# Reading an antibody interface on a bacterial four-helix bundle

The target is a bacterial four-helix bundle protein, or possibly one domain of it. The binder, an antibody Fv, meets a mostly helical site that includes a short connecting loop.

Target sequence: MDFRDLDVWNLSMDLVEDVYKVTKALPKSEMFGLIDQMRRASISIPSNIAEGNGRQHSREYINFLYIALGSLLELITQTELARRLDYISSEQSLLITEKCTTINKMLRALIRAIKKDRVR

Starting antibody: VH: QVQLVQSGAEVKKPGSSVKVSCKASGGFSRINPISWVRQAPGQGLEWMGGIIPLFDETNYAQKFQGRVTITADESSAYMELSSLRSEDTAVYYCATLDNRVPGSSFHYWGQGTLVTVSS VL: DIQMTQSPSTLSASVGDRVTITCRASQNIYSYLAWYQQKPGKAPNLLIYKATSLQTGVPSRFSGSGSGTEFTLTISSLQPDDLATYYCQQFFKNLTFGQGTKVEVK

Backbone model:
């Protein structure tokens, strides 16, 4: 199965696009702070989903999915910080965090499914 | 692994300009910030500015605003400092992050380029 | 600009000592702080990023702690190879380095 057929990967790619659009409006002083950190966290999510999918076996796949989950949680934190600093609107924050919530559920469900099959 | 190789040492007269280059093995990622940092003899590290190549996003330290220009292409970054003074005598470093590590800082540094400004 | 103040400016210690270097930010930088080691004639070497994360390949005797405005670099047992100048650096708003802490052997 090609990782490009995974719903979680496709939604994660959409998330990356949203983060790039939103971070264009952040002040230049955030170049190495929130701009860079949010963009890198967002890219890490679909990248690790794809890498894990390419392994196809149990423990390695799960490890890459946990890395993706960690990056997702980091992005949620950074998005809330950007909102608290008035860099982004509540609407922009919701755009990102609603996708993050959905991806979080998908990643956790996928991990649970793989764990049930890993005895094999 | 990224290796950053900078252009050689330069001797310049006051009022002139210098352009230092920084070449990355395998090229620069368009999303990776590239920063320029200098260090005067016996002094600490001083950030000058940086660029994120993807949208040519530049930012400069207030001290150098108007005198510094940072550019990049696929393989190299450049820092040009104009209206040189003797106080600009320093080693100039380029640096970048490991784009695989979220939250990372400047892990890759060039070897440094000594620029001497003397009359 | 956010000012970063290191203390002490110079530190003299024996091999095996626990060494602590402090860095204070003029405003809240959350965890957006890095620590670097620099030896004479060499480029800086990243030790710690995001205040507490140890860079790959850095010995485990190095650790970072703190958040907000107060940060600490600790060397649990000083080795001869650790004689260097140490810089903190914030990356929350632009980039600012501390003035450096030179570590010397007694």
């Amino acid at each position: 199965m090609d990782f490009r057929d995974l719903d979680v990967w496709n939604l994660s790619m959409d998330l990356v696009e949203d983060v790039y659009k939103v971070t264009k409006a952040l002040p230049k002083s955030e170049m190495f702070g929130l701009i860079d950190q949010m963009r890198r966290a967002s890219i890490s999510i679909p990248s690790n989903i794809a890498e894990g999918n390419g392994r196809q076996h149990s423990r390695e796949y799960i490890n890459f999915l946990y890395i993706a989950l960690g990056s997702l949680l980091e992005l949620i934190t950074q998005t809330e910080l950007a909102r608290r600093l008035d860099y982004i609107s509540s609407e922009q924050s919701l755009l990102i965090t609603e996708k993050c919530t959905t991806i979080n559920k998908m990643l956790r469900a996928l991990i649970r499914a793989i764990k049930k099959d890993r005895v094999r | 692994q990224v290796q950053l190789v900078q252009s050689g040492a330069e001797v310049k007269k006051p009022g002139s300009s210098v352009k230092v280059s920084c070449k990355a093995s395998g090229g620069f990622s368009r999303i990776n910030p590239i920063s320029w940092v200098r260090q005067a003899p016996g002094q600490g590290l001083e950030w000058m500015g940086g660029i994120i190549p993807l949208f040519d996003e530049t930012n400069y330290a207030q001290k150098f605003q108007g005198r510094v220009t940072i550019t990049a292409d696929e393989s190299s970054a450049y820092m040009e400092l104009s209206s040189l003074r003797s106080e600009d005598t320093a080693v100039y470093y380029c640096a970048t992050l490991d784009n695989r590590v979220p939250g990372s800082s400047f892990h890759y540094w060039g070897q440094g380029t000594l620029v001497t400004v003397s009359s | 600009d956010i000012q970063m103040t290191q203390s002490p400016s110079t530190l003299s210690a024996s091999v095996g000592d626990r060494v602590t270097i402090t860095c204070r930010a003029s405003q809240n930088i959350y965890s957006y702080l890095a620590w670097y080691q620099q030896k004479p004639g060499k480029a800086p070497n990243l030790l710690i990023y995001k205040a507490t994360s140890l860079q790959t390949g850095v010995p485990s005797r190095f650790s970072g702690s703190g958040s907000g405005t107060e940060f600490t670099l600790t060397i649990s047992s000083l080795q001869p190879d650790d004689l260097a100048t140490y810089y903190c650096q914030q990356f929350f708003k632009n980039l600012t380095f501390g003035q450096g802490t030179k570590v010397e052997v007694k």

Numbering is sequential along each chain rather than following an antibody scheme. Every structure and outcome here is a model's prediction, not a laboratory measurement. Each design is compared with the parent, the best design so far.

## CDR-H2 and the target's K28

Relative to the parent, is heavy-chain N59W/S104Y predicted to bind more tightly or more loosely?

Result: Far more loosely. In the parent, N59 of CDR-H2 hydrogen-bonds to the backbone of target K28 and rests against K28 and M31, while S104 of CDR-H3 grazes target Q37. The variant has no reliable placement. Large rings may crowd these spots, but neither swap is isolated.

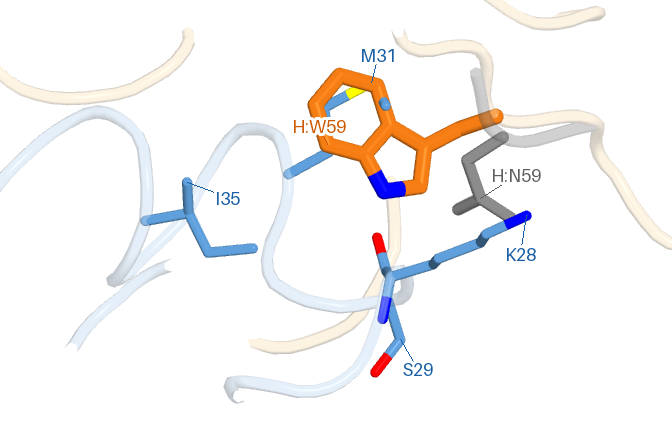
Heavy-chain N59W, laid onto the parent's pose near target K28, S29 and M31, with the old side chain gray, the new one orange and target residues blue. In every panel, a dashed line is a polar contact in that particular model; the text goes by what most predictions agree on, which may be fewer bonds.

Does heavy-chain T58E cost any predicted binding?

Result: Yes, a great deal. This CDR-H2 threonine only brushes target K28 and M31, yet with glutamate the model cannot settle on a complex. Such light contacts do not explain the loss, though the added negative charge is a possible cause.

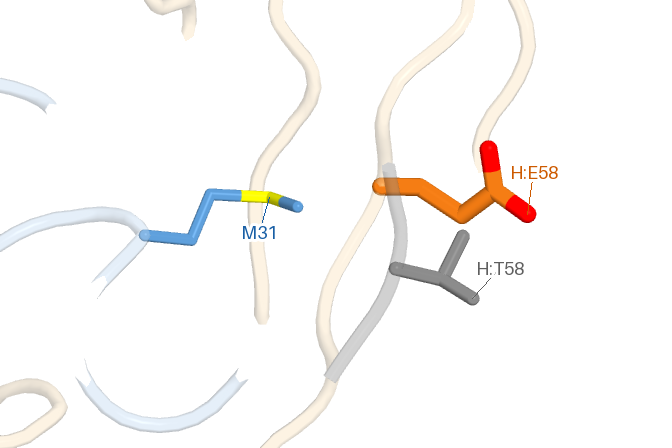
Heavy-chain T58E beside target M31.

## CDR-H3 and the target's R40

What is the call on heavy-chain L97V: keep, cut or indifferent?

Result: Keep; predicted binding improves, and this becomes the parent. Valine, at the base of CDR-H3, lies against target R40 as leucine does. Heavy-chain S35 and light-chain F91 lose their packing with target F32, so the contacts offer no clear reason for the gain. The shorter side chain may let the loop settle better.

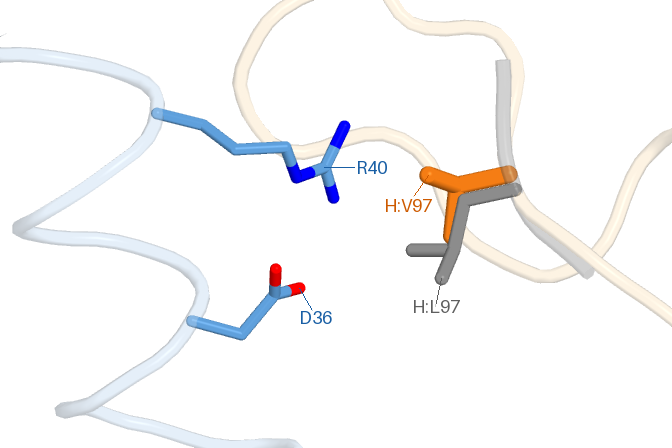
Heavy-chain L97V near target D36 and R40.

How does heavy-chain V97D/D98E affect predicted binding?

Result: Very negatively, most likely. The parent's V97 sits against target R40 and its D98 just reaches it; the variant docks uncertainly. An acid beside arginine looks attractive, but burying a charge in place of valine can cost more than it returns. The longer glutamate may also contribute.

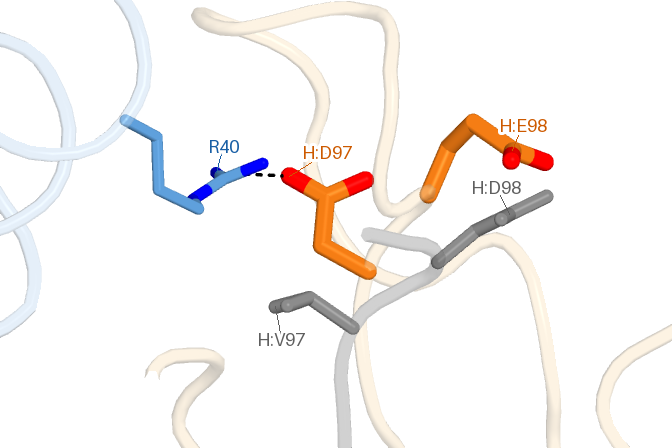
Heavy-chain V97D/D98E near target R40.

In the model, does heavy-chain V97W tighten or loosen the complex?

Result: It loosens it greatly. Valine's contact with target R40 gives way to an unresolved arrangement. Tryptophan can stack on arginine, but since valine outperforms leucine here, the likely reading is that space is limited.

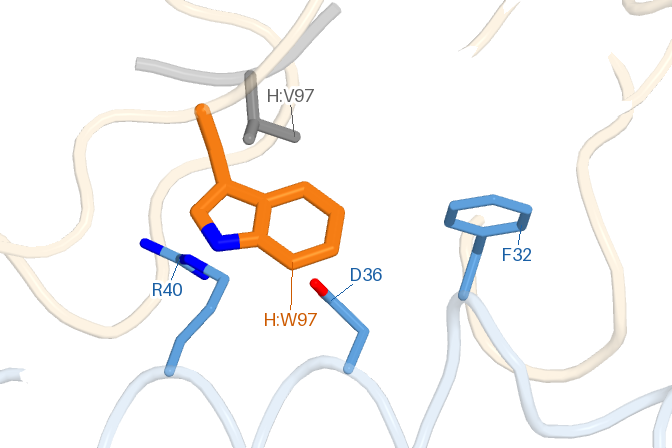
Heavy-chain V97W among target F32, D36 and R40.

## The loops around the target's M31 to S44

Is heavy-chain E57Q/T58V a tighter or a looser predicted binder than the parent?

Result: Much looser. In the parent's CDR-H2, E57 touches target M31 and forms a salt bridge with R39, and the T58 backbone hydrogen-bonds to target K28. The variant finds no dependable position. Neutral glutamine cannot make that salt bridge, a plausible cause, although valine's share is unknown.

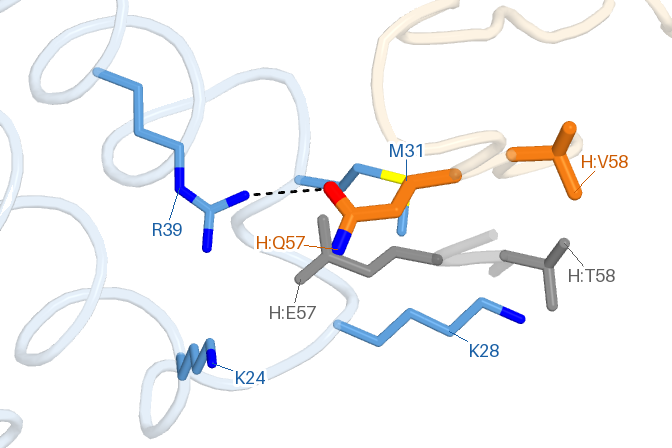
Heavy-chain E57Q/T58V with target K28, M31 and R39.

Is there a predicted cost to heavy-chain I31K/P33V?

Result: Yes, a large one. Both swaps lie in CDR-H1. Lysine keeps isoleucine's contact with target I43, while valine keeps proline's contact with target F32 but loses D36. Heavy-chain L54 also leaves target Y20. The loop may miss proline's rigidity, or a charge may suit the nonpolar I43 poorly.

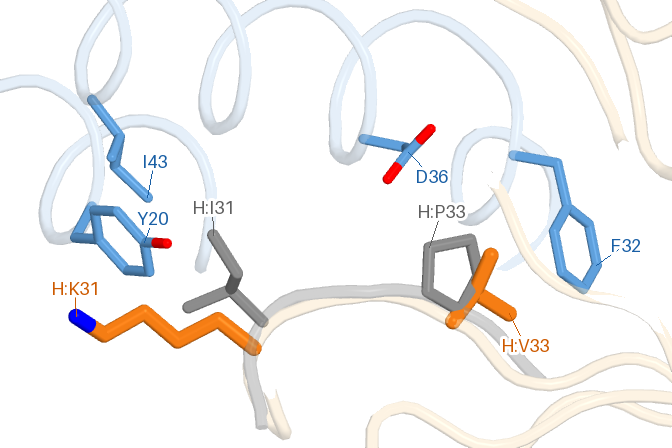
Heavy-chain I31K/P33V with target Y20, F32, D36 and I43.

Keep, cut or indifferent: where does heavy-chain V97T/P102A/G103S fall?

Result: Cut; predicted binding worsens sharply. In the parent, V97 meets target R40, P102 meets S44, and G103 skims Q37 and R40. The variant's placement is uncertain. Proline and glycine permit distinctive backbone turns, so CDR-H3 may lose its shape, while threonine also makes position 97 more polar.

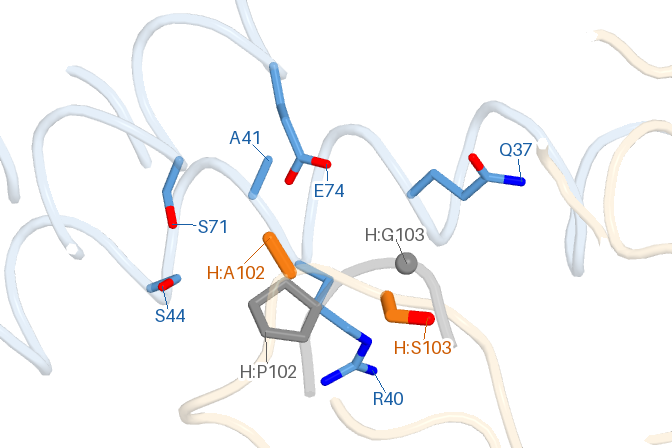
Heavy-chain P102A/G103S near target Q37, R40 and S44.

What is the predicted impact of heavy-chain I52Y with light-chain F91S/L95Y?

Result: Most likely strongly negative. Heavy-chain I52, in CDR-H2, lies against target M31. In CDR-L3, L95 contacts target F32, and F91 grazes F32, G33 and Q37. No trustworthy complex emerges after the swaps. Tyrosines may overfill this hydrophobic patch, or serine may leave a gap.

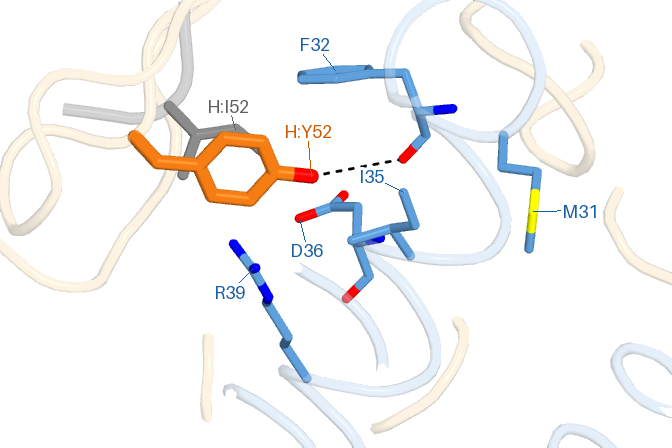
Heavy-chain I52Y near target M31, F32 and R39.

## CDR-H3 and the light-chain loops

Does heavy-chain S104L tighten or loosen the modelled complex?

Result: It loosens it severely. In this parent, S104 hydrogen-bonds to target R40 through both backbone and side chain. With leucine, the model cannot place the antibody with assurance. Leucine lacks the hydroxyl and needs more room, and either could matter.

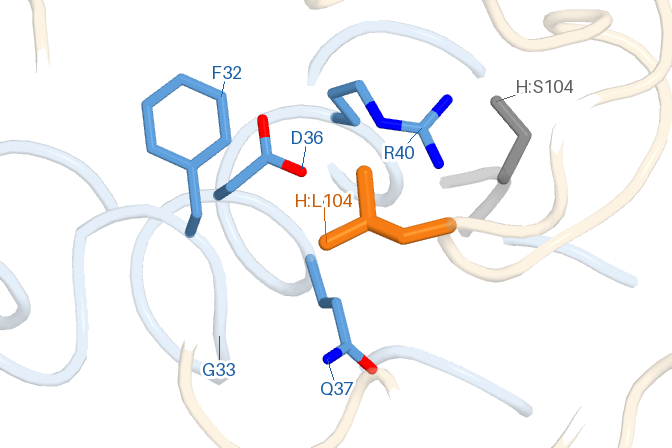
Heavy-chain S104L near target D36, Q37 and R40.

Is heavy-chain V101I/H107F with light-chain I29V predicted to be tighter or looser?

Result: Tighter, and all three swaps pass into the new parent. In CDR-H3, position 101 trades a backbone hydrogen bond to target R40 for a faint touch. Neither position 107 nor position 29 of CDR-L1 holds a steady target contact, before or after. Light-chain F91 gains packing with target Q37, suggesting an indirect adjustment that cannot be credited to any one swap.

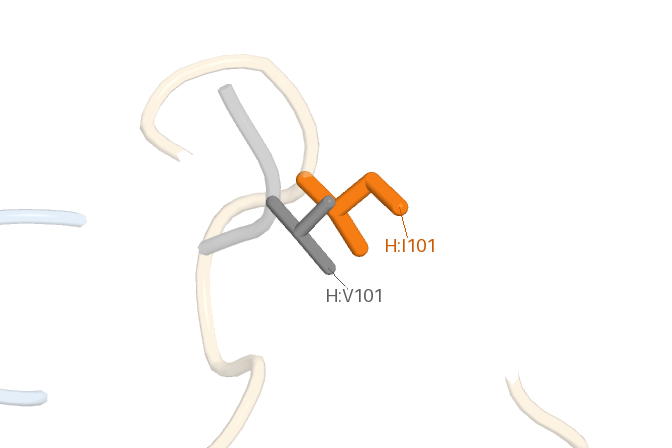
Heavy-chain V101I, with no target residue close enough to be drawn.

Does heavy-chain S104T with light-chain Y32L give up any predicted binding?

Result: Yes, much of it. The parent's S104 backbone bonds to target R40, and Y32 of CDR-L1 spans target L34, Q37 and L81. The variant has no well-defined binding position. Leucine may not cover what the broad ring does, and threonine's extra methyl may crowd CDR-H3.

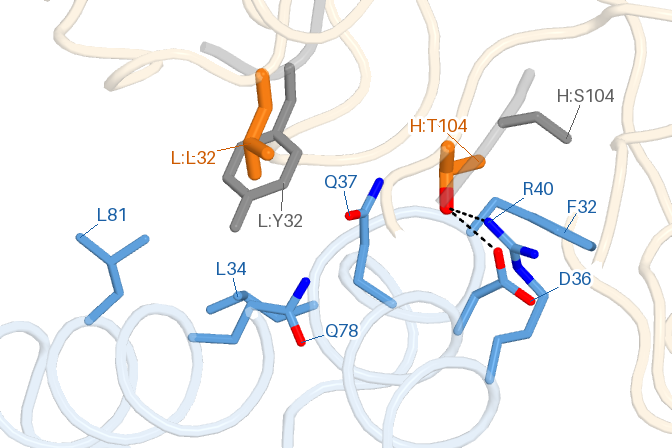
Heavy-chain S104T and light-chain Y32L with target L34, Q37, R40 and L81.

What is the verdict on light-chain F91R: keep, cut or indifferent?

Result: Indifferent; predicted binding is about flat, so the parent stays. Arginine retains phenylalanine's contact with target Q37, adding a salt bridge to D36 and hydrogen bonds to the backbones of F32 and G33. However, it brings positive charge near target R40, and heavy-chain S104 loses its backbone bond to that residue. The gains and penalties seem to cancel.

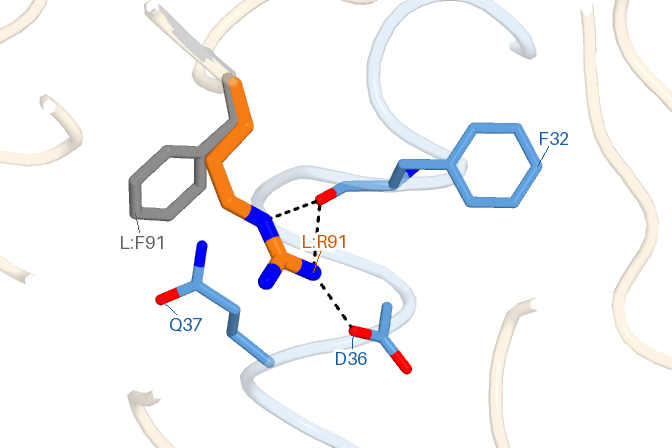
Light-chain F91R with target F32, D36 and Q37.

## Backbone contacts with the target's K28 and R40

How do heavy-chain T58Y and light-chain Q55H together affect predicted binding?

Result: Positively, most likely, and this design becomes the parent. Tyrosine preserves threonine's backbone bond to target K28. Position 55 of CDR-L2 has no lasting target contact with either residue, and heavy-chain N59 loses its contact with target M31. These contacts do not explain the gain or assign it to either swap, but position 58 evidently has room for a ring.

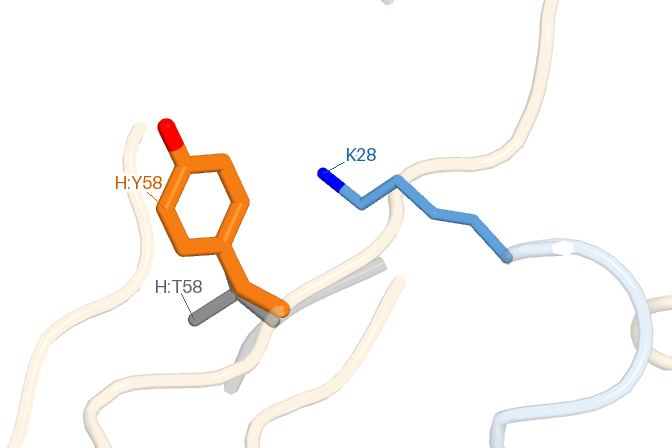
Heavy-chain T58Y beside target K28.

Does the model tighten or loosen the complex with heavy-chain S104G?

Result: It loosens it considerably. Serine's backbone bond to target R40 disappears, and glycine merely brushes Q37. Heavy-chain E57, heavy-chain P102 and light-chain F91 also lose their packing with target M31, S44 and Q37, respectively. Since both shrinking and enlarging position 104 hurt, serine probably supplies the size and polarity that hold this loop in place.

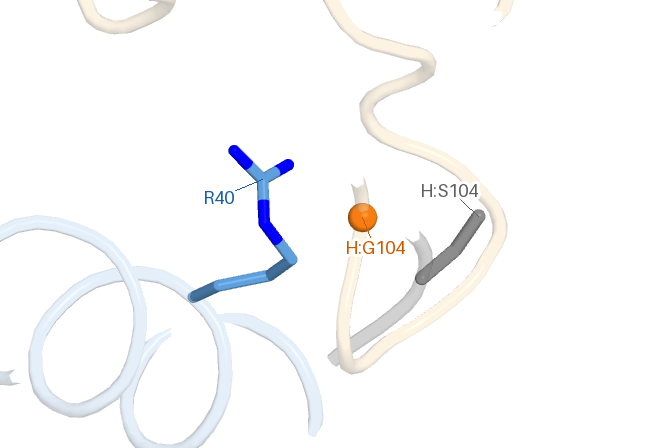
Heavy-chain S104G beside target R40.

## What this target wants

The best design carries heavy-chain T58Y/L97V/V101I/H107F and light-chain I29V/Q55H. It is predicted to bind far better than the starting antibody, with a confidently modelled interface.

Final antibody: VH: QVQLVQSGAEVKKPGSSVKVSCKASGGFSRINPISWVRQAPGQGLEWMGGIIPLFDEYNYAQKFQGRVTITADESSAYMELSSLRSEDTAVYYCATVDNRIPGSSFFYWGQGTLVTVSS VL: DIQMTQSPSTLSASVGDRVTITCRASQNVYSYLAWYQQKPGKAPNLLIYKATSLHTGVPSRFSGSGSGTEFTLTISSLQPDDLATYYCQQFFKNLTFGQGTKVEVK

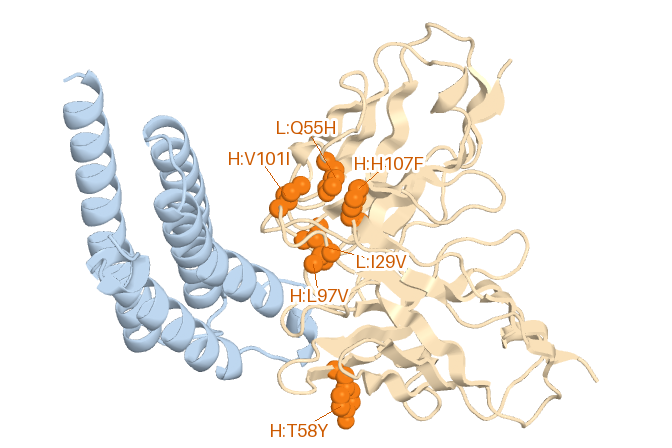
The final complex, with the target pale blue, the binder pale orange and side chains that differ from the start as orange spheres.

The predictions favor compact residues around target R40: a small hydrophobic valine at heavy-chain 97 and serine at 104. These preferences have the firmest support, because single swaps test them. Nearby, heavy-chain P102 and G103 meet target S44 and Q37.

The favored design also covers target M31 and F32 with nonpolar side chains from heavy-chain P33, W47 and I52 and light-chain L95. Light-chain aromatics Y30, Y32 and F92 cover the patch formed by target L34, L81 and L85. Heavy-chain E57 and light-chain K50 supply opposite charges to target R39 and E74, while heavy-chain Y58 and N59 hydrogen-bond to target K28. These positions are tested only in combination or not at all, so their individual worth is less certain.

The predictions argue against tryptophan at heavy-chain 97, leucine or glycine at 104, and glutamate at 58. They also caution against counting on extra polar contacts, as with light-chain F91R, when those come with a positive charge near target R40.